The target was NADH dehydrogenase from Clostridia, possibly a single domain of it.

Target sequence: MDVLVCIGSSCHVRGSYEIMNNLKAMITEKDLDSQVQVKVAFCLGYCKAGVTIKVDEQLVTGVTKENLTEVFDEYVLKKVD

Starting antibody Fv, with heavy (HC) and light (LC) chains each numbered sequentially: VH: EVQLVESGGGLVQPGGSLRLSCAASGFTISDNFMHWVRQAPGKGLEWVASILPRLGMTSYADSVKGRFTISADTSKNTAYLQMNSLRAEDTAVYYCARSDVYKSDTMEFAYWGQGTLVTVSS VL: DIQMTQSPSSLSASVGDRVTITCRASQSIYNALAWYQQKPGKAPKLLIYSASSLQSGVPSRFSGSRSGTDFTLTISSLQPEDFATYYCQQSYGETLTFGQGTKVEIK

All structures and binding outcomes described here were computational predictions, and none came from an assay.

The first candidate carried HC S59N, replacing a CDR-H2 serine that lay against target Phe42. With this replacement, affinity for the target was predicted to increase, and the candidate became the current lead. HC Asn59 kept the Phe42 contact and added a hydrogen bond to the backbone of target Val40, while HC Asp105 gained one to the backbone of target Ser9. The longer amide side chain probably reached a polar partner that serine could not.

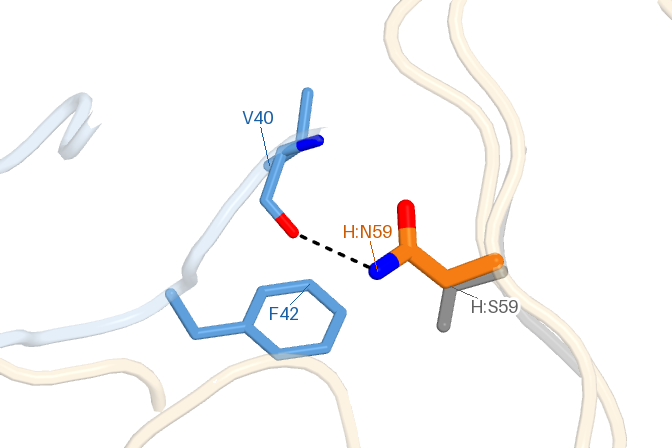
HC S59N beside target Val40 and Phe42, with the old side chain in gray, the new one in orange and target residues in blue. Only one of the repeated predictions is pictured each time, with dashes for its possible hydrogen bonds; some don't hold up in repeat predictions, and the text doesn't count them.

HC N59V exchanged that asparagine, which engaged target Val40 and Phe42, for a branched hydrophobic residue. The replacement was predicted to disfavor complex formation, so the current lead stood. HC Val59 still touched Phe42, but its side chain could not hydrogen-bond to Val40, a likely part of the cost. HC Phe33, Leu52 and Met57 also lost contact with target Val40, Tyr17 and Lys24, respectively.

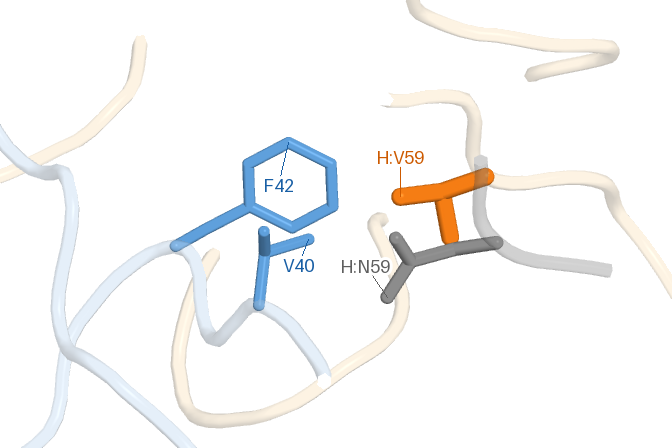
HC N59V with target Val40 and Phe42.

HC S50V altered another CDR-H2 residue that rested against target Phe42. Introduced into the current lead, it gave a predicted affinity that was severely compromised, and it was discarded. HC Val50 met Phe42 itself, but HC Phe33 and the framework residue HC Trp47 lost that ring, and Phe33 also lost target Val40. The bulkier side chain appeared to crowd the pocket around Phe42 at its neighbors' expense.

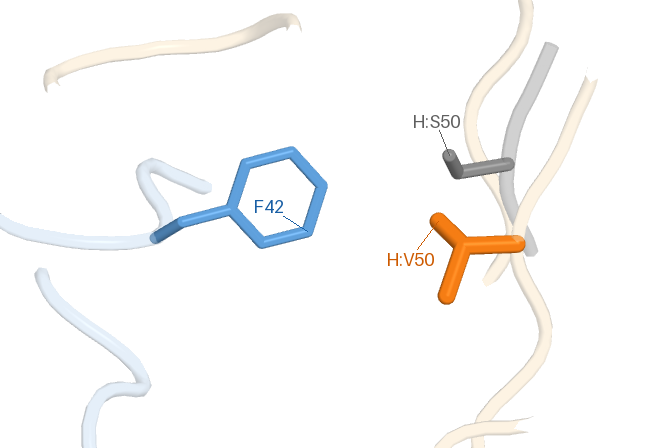
HC S50V with target Phe42.

LC Y30F removed the hydroxyl from a CDR-L1 tyrosine that lay over target Gly45 and Tyr46. Affinity was expected to stay about the same, and the current lead was retained. LC Phe30 touched the same residues, suggesting that the ring supplied the contact and the hydroxyl added little.

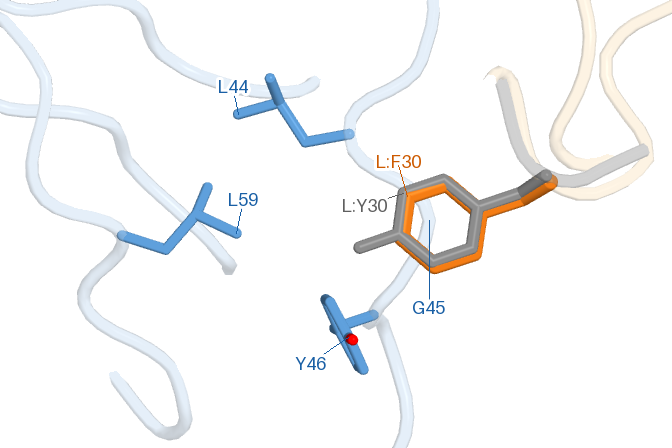
LC Y30F with target Leu44, Gly45, Tyr46 and Leu59.

HC F33I put a smaller aliphatic residue in place of the CDR-H1 phenylalanine that contacted target Ile7, Val40 and Phe42. The replacement was predicted to favor complex formation, and it joined HC S59N in the current lead. HC Ile33 itself reached only Ile7, but HC Leu52 gained contacts with Ile7 and Val40, and HC Met107 with Ile7. Removing the ring may have let these neighbors settle more closely onto the hydrophobic patch, outweighing the direct contacts given up.

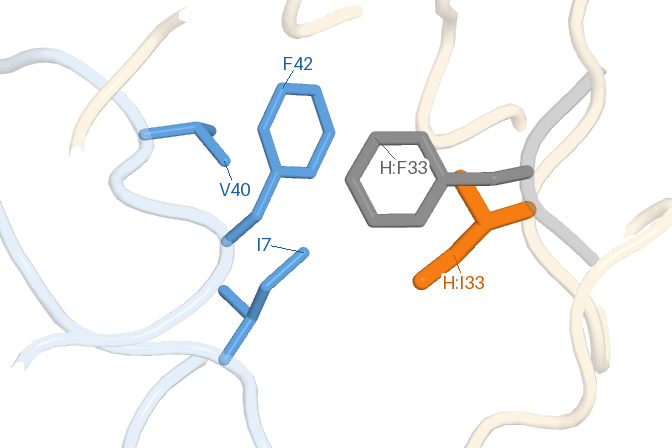
HC F33I with target Ile7, Val40 and Phe42.

HC L55F enlarged a CDR-H2 leucine that sat against Tyr17 and Met20 on a target helix. The resulting candidate had a computed affinity that was compromised, and it was not kept. HC Phe55 touched the same helix residues, whereas the backbone of HC Asp105 lost a hydrogen bond to target Ser9. The rigid ring found no new partner and may have shifted the binder enough to disturb CDR-H3.

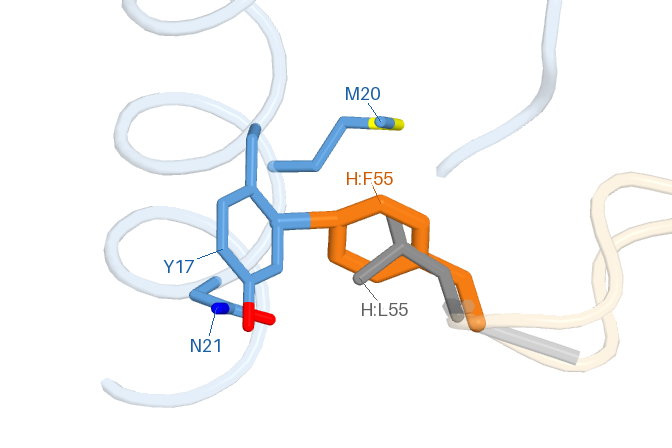
HC L55F with target Tyr17, Met20 and Asn21.

HC H35Y replaced a CDR-H1 histidine that only grazed target Phe42. With tyrosine there, affinity was predicted to decrease, and the histidine stayed. HC Tyr35 made fuller contact with Phe42, but HC Met107 came away from target Ile7. As at HC position 50, extra bulk near Phe42 seemed to disrupt the surrounding fit.

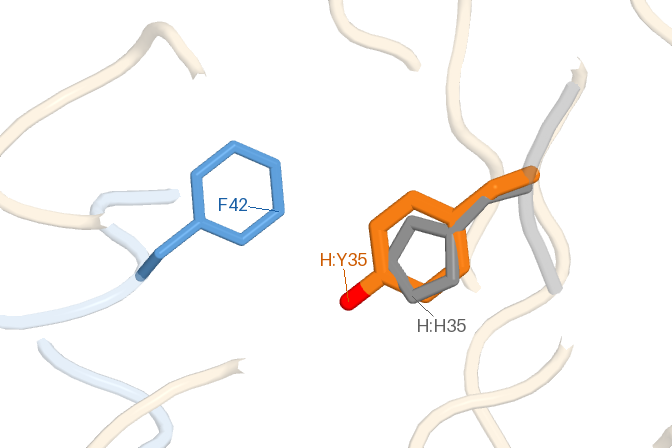
HC H35Y with target Phe42.

HC N59L placed a nonpolar residue of similar size where asparagine bonded to the target Val40 backbone and touched target Phe42. In the model this disfavored complex formation, and the current lead was unchanged. HC Leu59 lay against both residues but lacked the hydrogen bond. Bonds from the backbones of HC Ser104 and Asp105 to target Ser9 were also lost, as was contact between HC Val101 and target His12. Added hydrophobic contact apparently could not substitute for the amide.

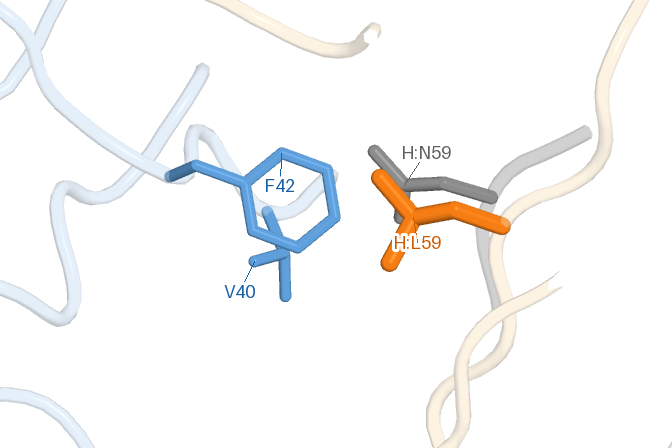
HC N59L with target Val40 and Phe42.

HC N59Y exchanged the same asparagine, with its bond to target Val40 and contact with target Phe42, for a large polar aromatic residue. It gave a predicted affinity that was greatly reduced, and it was rejected. HC Tyr59 still hydrogen-bonded to the Val40 backbone and leaned on that residue, but both it and HC Trp47 lost Phe42, and HC Leu52 lost target Tyr17. The hydrogen bond therefore seemed useful only from a side chain compact enough to preserve the pocket.

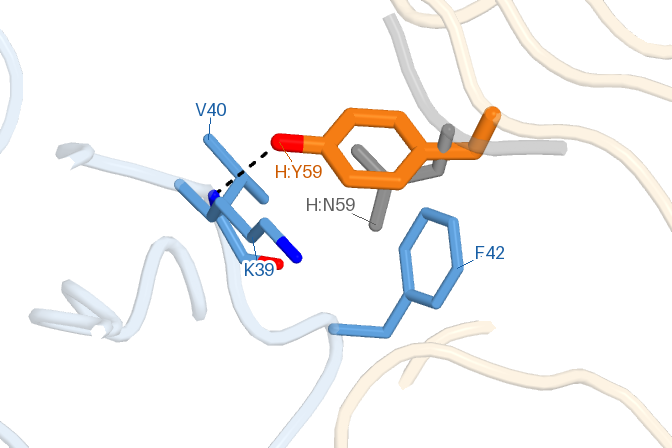
HC N59Y with target Lys39, Val40 and Phe42.

HC L55I swapped the leucine on target Tyr17 and Met20 for its isomer. Affinity was predicted to stay roughly level, and leucine was kept. HC Ile55 preserved both contacts. Taken with the phenylalanine candidate, this suggested that the site tolerated altered branching more readily than a larger ring.

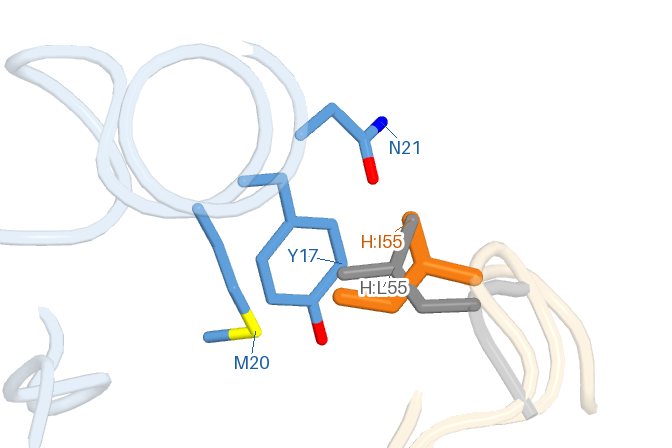
HC L55I with target Tyr17, Met20 and Asn21.

LC Y92M replaced a CDR-L3 tyrosine that lay along target Cys43 and Leu44. The replacement was expected to leave complex formation essentially unaffected and was not carried forward. LC Met92 maintained both contacts, so a ring appeared unnecessary. LC Glu94 no longer sat close to the similarly charged target Asp2, but this brought no evident net gain.

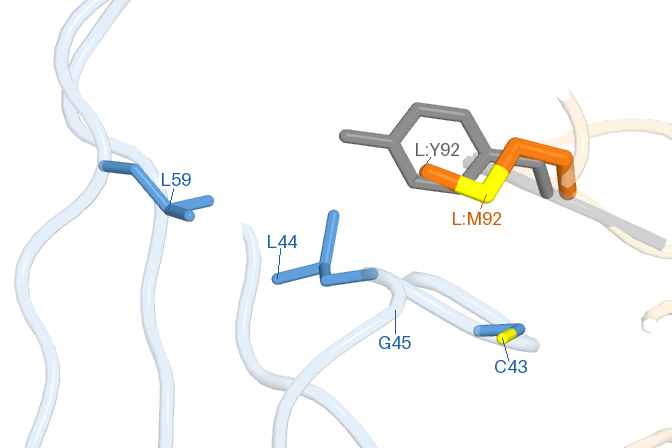
LC Y92M with target Cys43, Leu44, Gly45 and Leu59.

LC A32M lengthened a CDR-L1 alanine that touched target Cys43. Introduced into the current lead, it gave a computed affinity that was badly compromised, and alanine was retained. LC Met32 still touched Cys43, and LC Tyr92 gained a hydrogen bond to the target Leu44 backbone. However, the backbone-to-backbone bonds from LC Ser91 to Cys43 and from HC Ser104 to target Ser9 disappeared, along with contact between HC Leu52 and target Val40. The long side chain probably acted as a wedge where the main chains needed to approach closely.

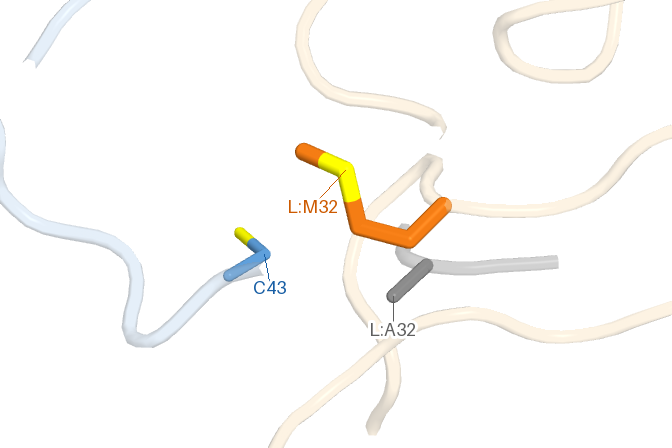
LC A32M with target Cys43.

HC Y102L replaced a CDR-H3 tyrosine that both rested on target His12 and hydrogen-bonded to it. Affinity was predicted to change little, and the current lead remained. HC Leu102 only brushed target Ser9, His12 and Val13. The contacts did not explain why giving up the tyrosine's interactions cost so little.

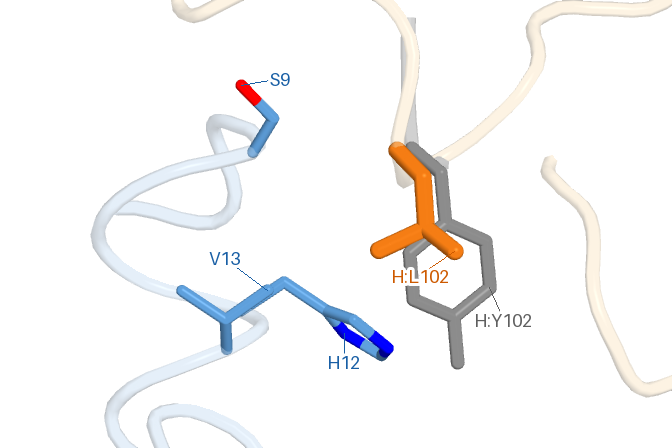
HC Y102L with target Ser9, His12 and Val13.

LC Y92F removed the hydroxyl from the tyrosine beside target Cys43 and Leu44. As modelled, it left complex formation about as favorable as before, and it was not adopted. Like methionine, LC Phe92 kept both contacts, and LC Glu94 again lost its proximity to target Asp2. Nonpolar surface seemed sufficient at this position.

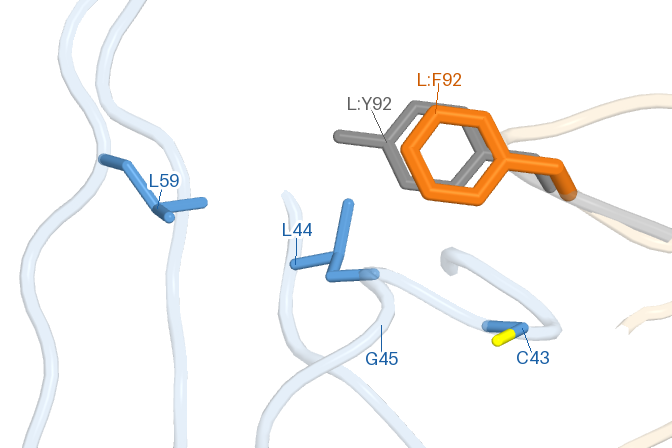
LC Y92F with target Cys43, Leu44, Gly45 and Leu59.

HC Y102V put a short branched residue in place of the tyrosine that engaged target His12. It gave a predicted affinity that was approximately conserved, and tyrosine stayed in the current lead. HC Val102 made only glancing contact with target Ser9 and His12. Together with the leucine result, this implied that the tyrosine's hold on His12 contributed little overall.

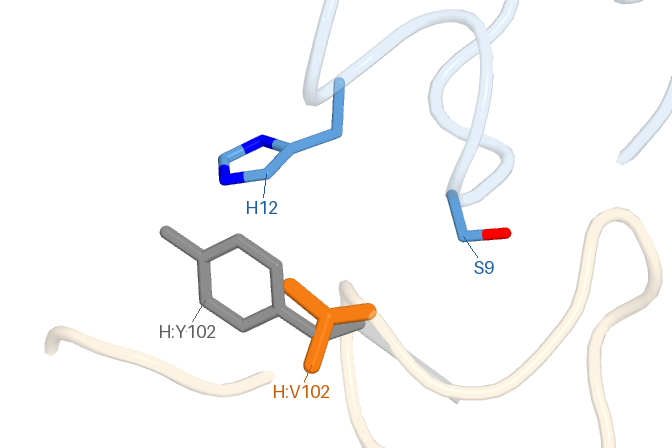
HC Y102V with target Ser9 and His12.

The best design overall combined HC S59N and HC F33I. It was predicted to bind far better than the starting antibody, although confidence in its modelled interface was moderate.

Final sequence: VH: EVQLVESGGGLVQPGGSLRLSCAASGFTISDNIMHWVRQAPGKGLEWVASILPRLGMTNYADSVKGRFTISADTSKNTAYLQMNSLRAEDTAVYYCARSDVYKSDTMEFAYWGQGTLVTVSS VL: DIQMTQSPSSLSASVGDRVTITCRASQSIYNALAWYQQKPGKAPKLLIYSASSLQSGVPSRFSGSRSGTDFTLTISSLQPEDFATYYCQQSYGETLTFGQGTKVEIK

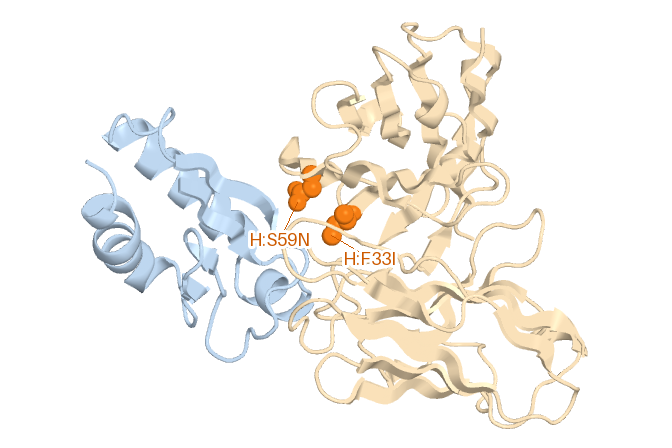
The whole final complex, with the target in pale blue, the binder in pale orange and the side chains of HC Ile33 and Asn59 as orange spheres.

Overall, the predictions favored a binder that enclosed target Phe42 without crowding it, using HC Trp47, Ser50, Asn59 and Met107 and LC Leu96. HC position 50 did better with a small side chain, and HC position 59 with a compact amide that could bond to the target Val40 backbone while still touching Phe42. Aliphatic residues suited the adjoining hydrophobic surface, with HC Ile33 on target Ile7 and leucine or isoleucine at HC position 55 on target Tyr17 and Met20. Hydrogen bonds from HC Ser104 and Asp105 to the target Ser9–Ser10 segment, and from the LC Ser91 and Gly93 backbones to target Cys43, completed a close fit that seemed to need a small residue at LC position 32. LC positions 30 and 92 and HC position 102 tolerated the replacements tried but gained nothing from them. The predictions argued against added bulk at HC positions 35, 50 and 55 or LC position 32, and against nonpolar or large aromatic side chains at HC position 59.